Side-chain swaps in a nanobody against CutA

The target was the divalent-cation tolerance protein CutA from Gimesia: MSIITTGHIFLKRPYEVANATALKQVLQEQGGELHGSSDERYWELIKHQLIITIKVQPITELLDQCQTELSLLGLAPDDVPEVITVEGLMESIDLCQSITDQLASSLAGVTGGAEHCH

The starting binder was a nanobody (VHH): EVQLVESGGGLVQPGGSLRLSCAASGFTFSDSIMGWFRQAPGQEREFVALILPGSGRGDYEDSAKGRFTISRDNAKNTVYLQMNSLKPEDTGVYFCAAIDPRRSSWSGFDYWGQGTQVTVSS

Modelled complex:
Amino acid sequence: MSIITTGHIFLKRPYEVANATALKQVLQEQGGELHGSSDERYWELIKHQLIITIKVQPITELLDQCQTELSLLGLAPDDVPEVITVEGLMESIDLCQSITDQLASSLAGVTGGAEHCH
Amino acid sequence: EVQLVESGGGLVQPGGSLRLSCAASGFTFSDSIMGWFRQAPGQEREFVALILPGSGRGDYEDSAKGRFTISRDNAKNTVYLQMNSLKPEDTGVYFCAAIDPRRSSWSGFDYWGQGTQVTVSS
């Protein structure tokens, strides 16, 4: 059994200022301690001793990990240039799922589309 | 070439302390999640602790909480595990491991050391 919980959000447009701003806003609204990298592609959120990482990567770096989800969504890698990965230990599963859902919802309205598996 | 080299293992009595070190090279240490795993004879390798590169925050398996402390020194490319209040059930080979967060999820610790033996015995 994996000790890790992972959520993916597939972006239909390249990661740019608008979707970076929306992502940061969702994370800031969680409360707790937030640490971001200088390029805003890696975040650490610490809330009540739960640790969540959020990272943005080209789909080409995650093809093996994402093949099943892409197939379920009917998406080809060319359709989704960037992926947001929300991860933590299994004790953080509820927080990870909540953040994944909030990011998917927020980014769908701002960036020209985002999808994730329910 | 990626290398992770553990040191600091040894024989210690119950209640004792050890400090493990892991010297890293061949990747961007300061961007990497670092971890410690252990393997007792006849058992699967199990997670002990990890440390995040941004915040420096550590996370631990339940039996290590309150007894073990993970830390890192980015200037020396080194991660540490301070182990206090050691118990016989802590006996095993301790492995340093690393993730490059740019390429892998947490479930994919990509790089592994050779291990250092910790024996807790009267």

The site lay mainly on target strands, where nonpolar Ile4, Ile51 and Leu89 mingled with Tyr42, Thr53 and the charged Glu44, Lys55 and Glu87. The binder met it chiefly through its CDR2 and CDR3 loops. Residues are numbered sequentially along each chain, not by an antibody scheme.

Every complex described here was modelled, and every binding outcome was a prediction rather than a measurement. Each trial made one or more swaps in the template, meaning the best binder found up to that point.

Trial 1. Arg102→Ser replaced a CDR3 residue that made a backbone hydrogen bond with target Gln57. The swap yielded a binder predicted to be equivalent to the template, and it was not kept. Serine only grazed target Glu61, suggesting that the arginine had contributed little.

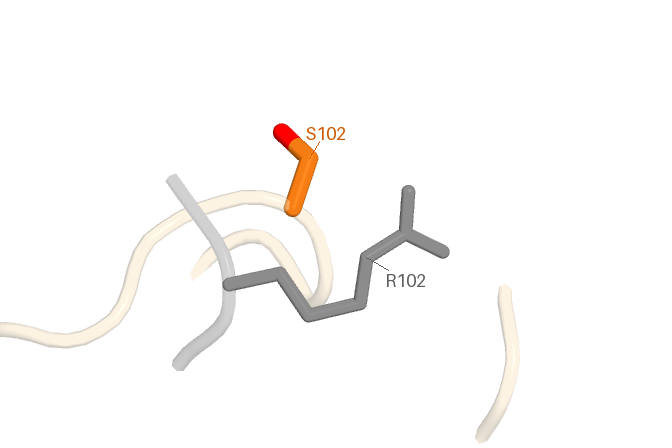
Arg102→Ser, with the old side chain gray and the new orange; target residues, blue in close-ups, are too distant to appear here. Each close-up shows one of several predicted models, with close polar atoms joined by dashes; the discussion ignores those that don't recur across predictions.

Trial 2. Leu52→Arg and Gly58→Met altered CDR2, where the leucine lay against target Glu44, Ile51 and Thr53 and the glycine brushed Ile51. Predicted affinity stood far below the template's. No reliable pose emerged. A buried charge or added bulk could have been responsible, but the swaps were not separated.

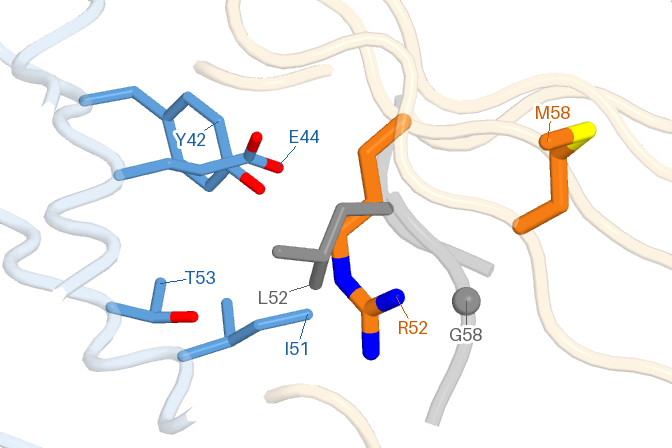
Leu52→Arg and Gly58→Met, with target Tyr42, Glu44, Ile51 and Thr53.

Trial 3. Arg102→Ser was paired with Trp106→Arg in CDR3. The tryptophan covered target Ile4, Thr53, Glu87, Gly88 and Leu89, with a hydrogen bond to Thr53 and a backbone one to Glu87. With these swaps, modelled binding weakened. The binder shifted, and its Arg106 merely skimmed target Ile4 and Thr6. Since Arg102→Ser alone had been neutral, replacing the broad indole ring was the likely cause.

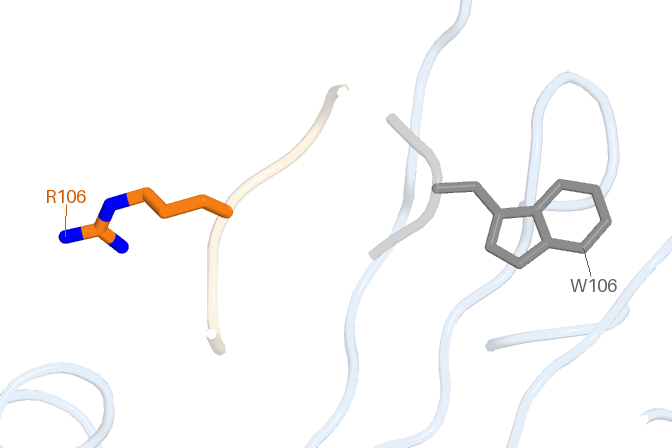
Trp106→Arg, with the old binder laid onto the new pose.

Trial 4. The binder was changed by Gly58→Arg, near target Ile51, and Ser105→Thr, at a CDR3 serine hydrogen-bonded to target Glu87. What followed was a severe predicted impairment. The complex could not be modelled with confidence, so no contacts showed which swap was at fault.

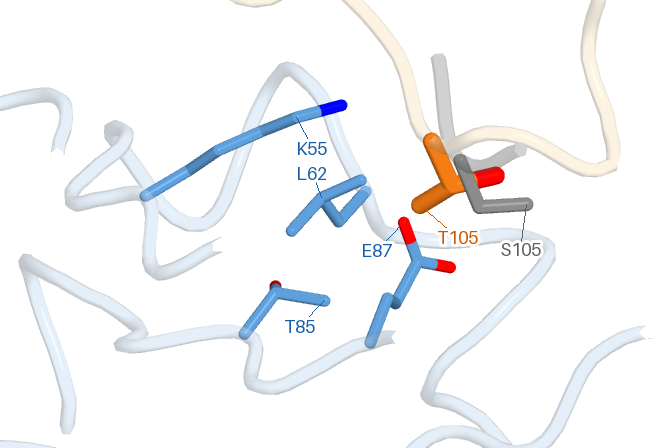
Ser105→Thr, with target Lys55, Leu62, Thr85 and Glu87.

Trial 5. Trp106→Tyr substituted a smaller aromatic ring for the one spanning target Ile4, Thr53 and Leu89. It yielded a binder expected to be looser than the template. Tyrosine made only glancing contact with target Ile4, Thr6 and Glu87, and the position's hydrogen bonds disappeared. Aromatic character alone apparently could not replace the indole's reach and shape.

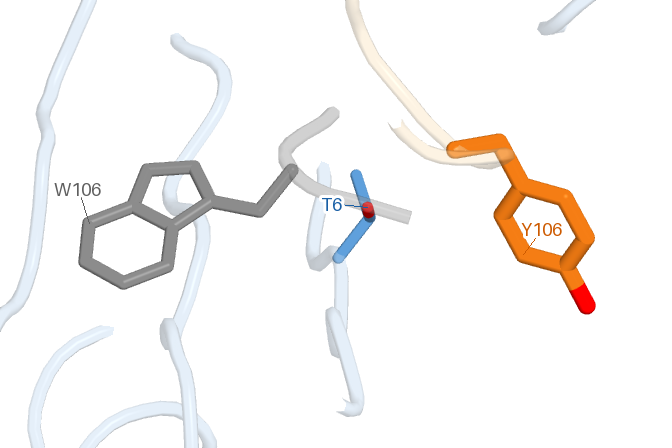
Trp106→Tyr, with target Thr6.

Trial 6. Ser55→Tyr enlarged a CDR2 residue that rested on target His35 and held Glu44 through side-chain and backbone hydrogen bonds. Computed affinity fell far below the template's, and no dependable pose was found. Tyrosine also carries a hydroxyl, but probably held it too far out to reproduce serine's close fit.

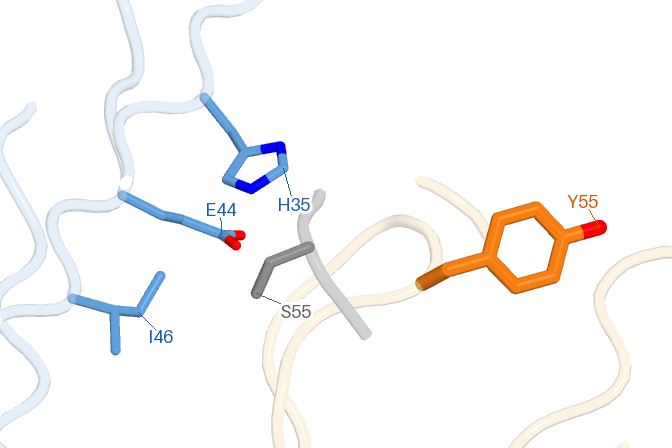
Ser55→Tyr laid onto the earlier pose, with target His35, Glu44 and Ile46.

Trial 7. Ser104→Gly removed a CDR3 side chain at a position in faint contact with target Lys55 and Gln57. With this swap, predicted binding improved, and the variant became the template. Gly104 formed backbone hydrogen bonds with both residues, although binder Pro101 lost its own to Lys55. The loop had plausibly settled into a better fit against this strand.

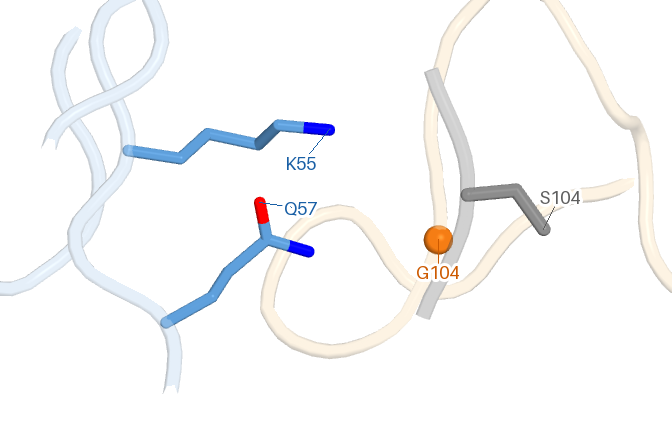
Ser104→Gly, with target Lys55 and Gln57.

Trial 8. Trp106→Asn exchanged the ring lying over target Ile4, Thr53 and Leu89 for a small amide. A large impairment of modelled binding followed, and the binder's placement was uncertain. Asparagine can donate hydrogen bonds, but presumably lacked the nonpolar surface to cover this patch.

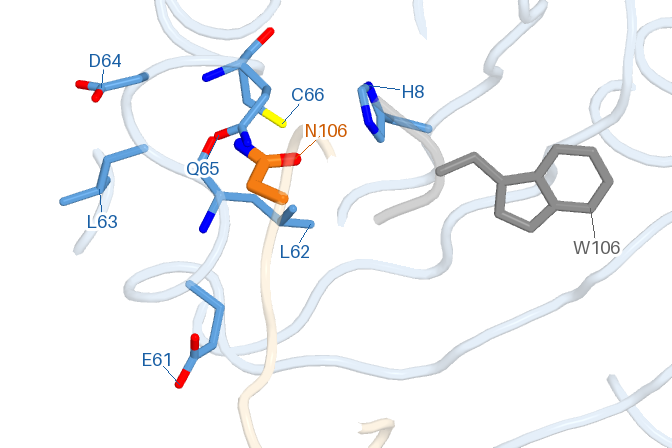
Trp106→Asn laid onto the earlier pose, with target His8 and Glu61 through Cys66.

Trial 9. Gly54→Leu in CDR2 accompanied Arg102→Leu in CDR3. The glycine made a backbone hydrogen bond with target Glu44, and the arginine, in this template, formed a salt bridge with target Asp39. The pair yielded a tighter predicted binder and was carried forward. Leu54 retained the backbone bond and nestled against target His35, Gly36, Tyr42 and Glu44. Leu102 gave up the salt bridge, and binder Gly104 lost its bond to target Gln57. The new packing was a plausible source of the gain, though neither swap was tested alone.

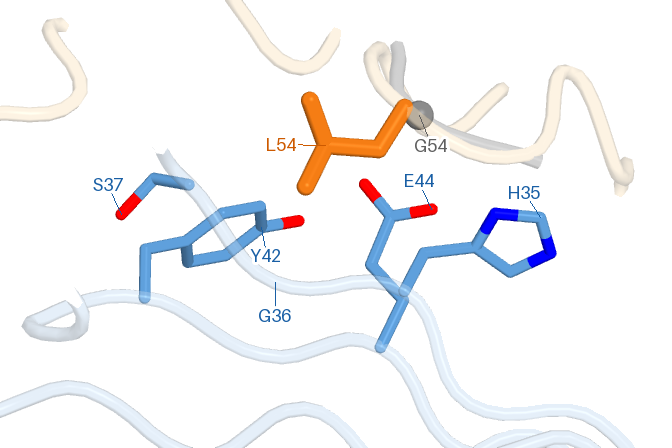
Gly54→Leu, with target His35, Gly36, Ser37, Tyr42 and Glu44.

Trial 10. Leu52→Asn put a polar group of similar size where leucine met target Glu44, Ile51 and Thr53. Expected affinity stood far below the template's. Asparagine retained only the Glu44 contact, implying that nonpolar packing against Ile51 and Thr53 mattered greatly.

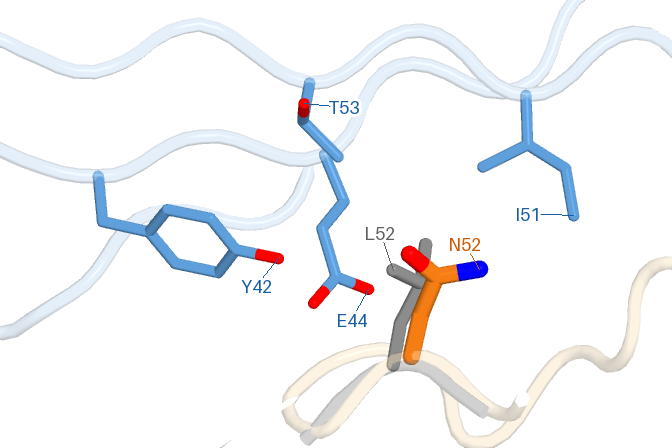
Leu52→Asn, with target Tyr42, Glu44, Ile51 and Thr53.

Trial 11. Gly58→Phe added a ring at a position just within reach of target Ile51. With it, computed binding weakened. Phenylalanine touched Ile51 as lightly as glycine had, so the contacts did not explain the loss. CDR2 may have needed glycine's small size or backbone freedom here.

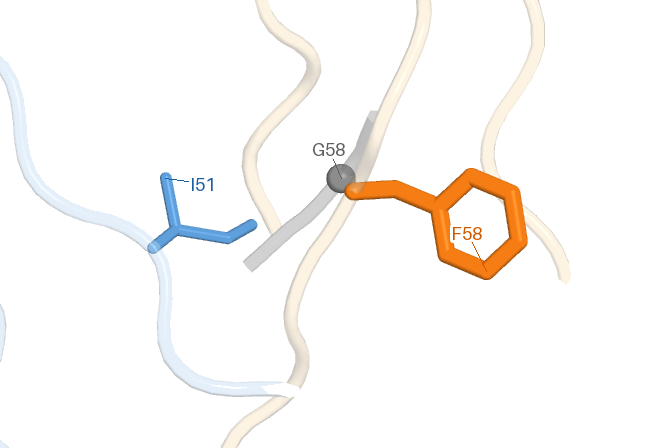
Gly58→Phe, with target Ile51.

Trial 12. The binder was changed by Leu54→Pro and Ser107→Ala. The leucine lay against target His35, Gly36, Tyr42 and Glu44, while the CDR3 serine had no lasting partner. Predicted binding was heavily impaired, and no trustworthy pose remained. Proline, rigid and lacking a backbone NH, may have disrupted the bond to Glu44, but a role for the alanine could not be excluded.

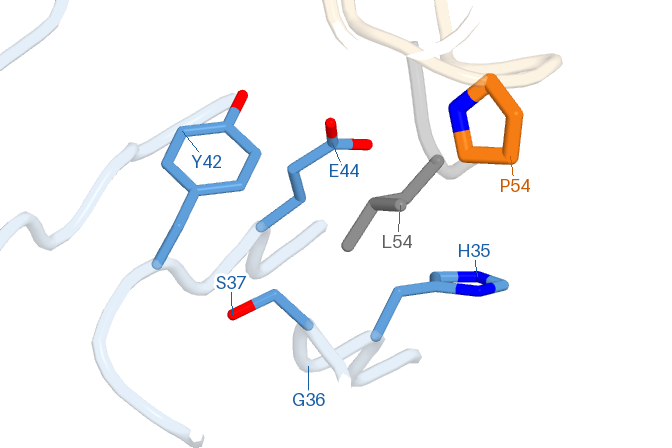
Leu54→Pro laid onto the earlier pose, with target His35, Gly36, Ser37, Tyr42 and Glu44.

Trial 13. Arg103→Tyr, at a CDR3 position grazing target Gln57 and Glu61, joined Trp106→Asn, at the ring seated around target Thr53 and Glu87. Together they yielded a looser modelled binder. Asn106 lay elsewhere, hydrogen-bonding to target Gln57 and Thr85, and binder Leu52 lost contact with Thr53. The new polar bonds seemingly did not repay the lost packing.

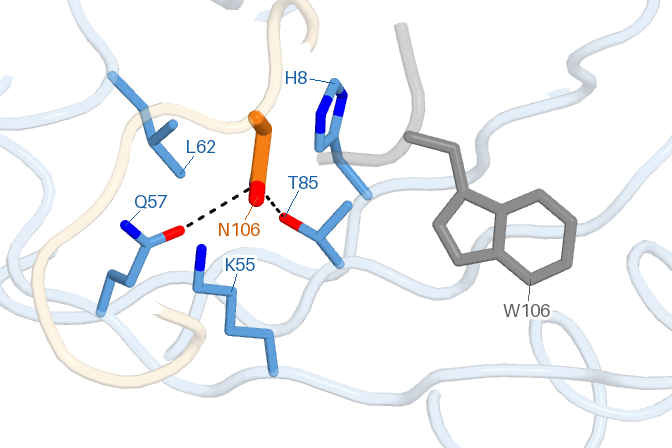
Trp106→Asn, with target His8, Lys55, Gln57, Leu62 and Thr85.

Trial 14. Gly104→Leu gave a side chain to a residue that made a backbone hydrogen bond with target Lys55. Predicted affinity stood level with the template's, and glycine stayed. Leucine leaned on target Tyr42 and Lys55, while binder Leu102 picked up a backbone bond to Lys55. Glycine was thus not essential, and engaging Lys55 by either route may have been what counted.

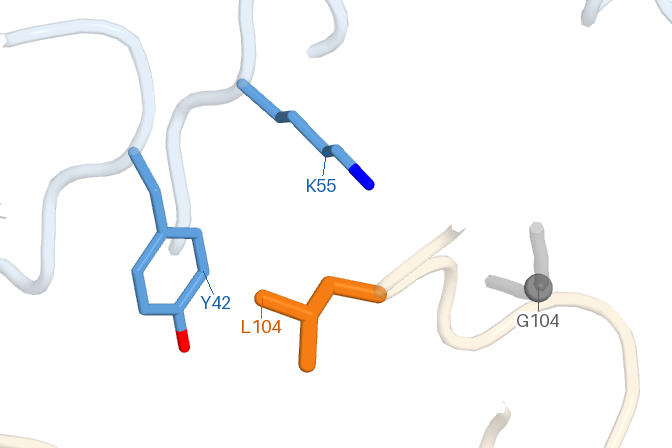
Gly104→Leu, with target Tyr42 and Lys55.

Trial 15. Ile99→Phe, at a CDR3 position without stable target contact, came with Trp106→Arg, at the ring covering target Ile4, Ile51, Thr53 and Leu89. With both, expected binding weakened. Phe99 reached target Lys55, but Arg106 moved over to target Thr6, His8 and Gln65. Vacating the tryptophan's patch probably contributed, as in earlier trials.

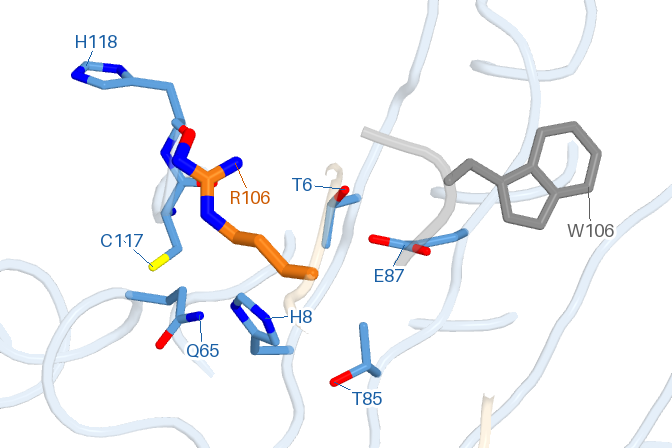
Trp106→Arg, with target residues including Thr6, His8 and Gln65.

Trial 16. Asp31→Ser in CDR1 and Ile99→Phe changed residues that had no persistent contact with the target. An impairment of computed binding followed. Ser31 remained unengaged, Phe99 again met target Lys55, and binder Trp106 lost its backbone bond to target Glu87. The bulkier phenylalanine may have nudged CDR3, although its effect was not isolated.

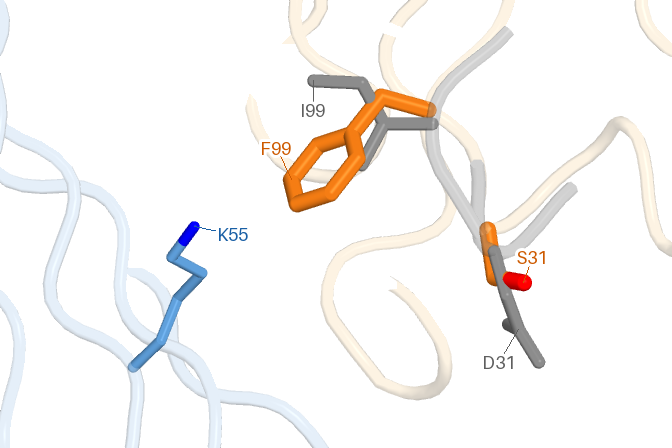
Ile99→Phe and Asp31→Ser, with target Lys55.

Trial 17. Ser55→Lys placed a long, positive side chain where serine touched target His35 and hydrogen-bonded to Glu44. It yielded a far looser predicted binder. Lysine kept the His35 contact but lost the bonds to Glu44, and a new salt bridge from binder Arg103 to target Glu61 did not compensate. Glu44 appeared to need precise hydrogen-bond geometry more than an opposite charge.

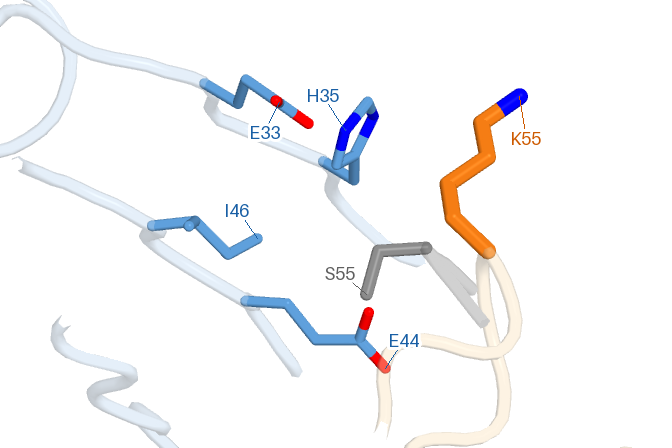
Ser55→Lys, with target Glu33, His35, Glu44 and Ile46.

Trial 18. Leu52→Lys introduced a charge where leucine pressed on target Glu44, Ile51 and Thr53. Modelled affinity stood far below the template's. Lysine met the same residues, but binder Trp106 moved toward target Tyr42 and Lys55, losing Ile4 and its hydrogen bonds to Thr53 and Glu87. Leu52 therefore seemed to help seat the tryptophan.

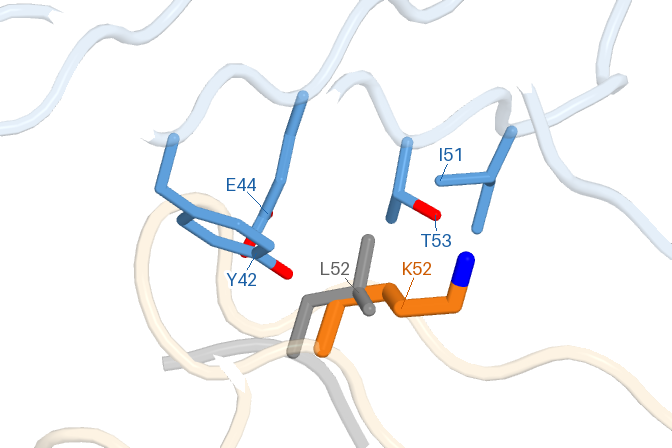
Leu52→Lys, with target Tyr42, Glu44, Ile51 and Thr53.

Trial 19. Gly108→Asn altered a CDR3 residue with no regular target partner. With this swap, predicted binding improved, and it was kept. Asparagine only brushed target Gln65, but binder Gly104 regained its backbone bond to target Gln57, and binder Ser107 came to rest on target Ile4. The benefit was probably indirect, arising from the loop's shape.

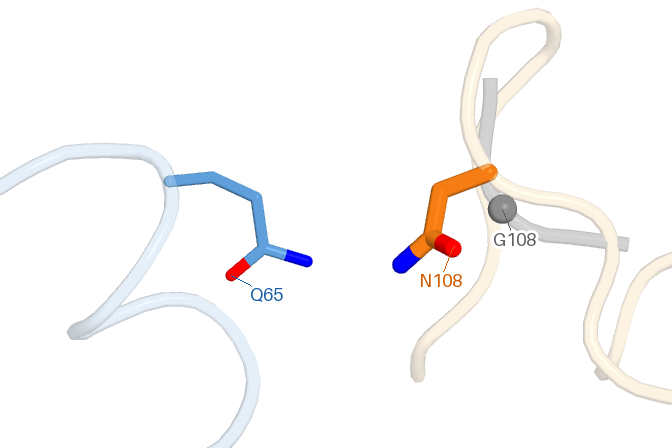
Gly108→Asn, with target Gln65.

The best design combined Gly54→Leu, Arg102→Leu, Ser104→Gly and Gly108→Asn, and was predicted to bind far better than the starting nanobody: EVQLVESGGGLVQPGGSLRLSCAASGFTFSDSIMGWFRQAPGQEREFVALILPLSGRGDYEDSAKGRFTISRDNAKNTVYLQMNSLKPEDTGVYFCAAIDPLRGSWSNFDYWGQGTQVTVSS

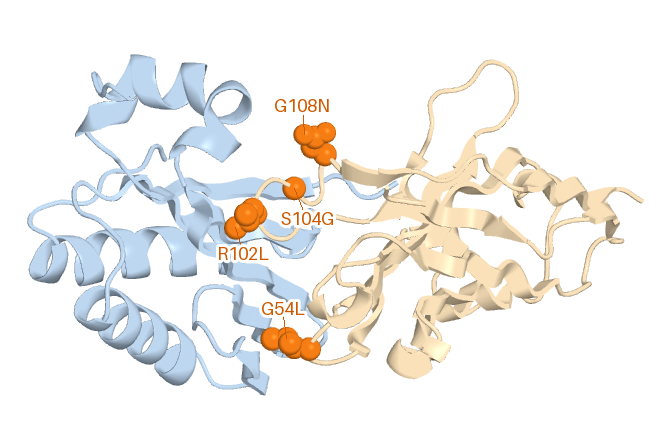
The final complex, with the target pale blue, the binder pale orange and the changed side chains as orange spheres.

The predictions favored an interface carried by binder Trp106, Leu52 and Ser55. Position 106 called for a broad, hydrogen-bonding indole over target Ile4, Thr53 and Glu87 through Leu89. Position 52 called for a nonpolar side chain against target Ile51 and Thr53, and position 55 for a small hydroxyl beside target Glu44.

Around this core, the models favored leucine at binder position 54, packed near target His35 and Tyr42, though it arrived together with Leu102. They also favored a CDR3 fitted against target Lys55 and Gln57, with glycine or leucine at 104 and asparagine at 108, while position 102 was tolerant. They disfavored every tested replacement of Trp106, polar or charged residues at 52, and large side chains at 55 or 58. Proline at 54 and phenylalanine at 99 were also suspect, although each was seen only alongside another swap.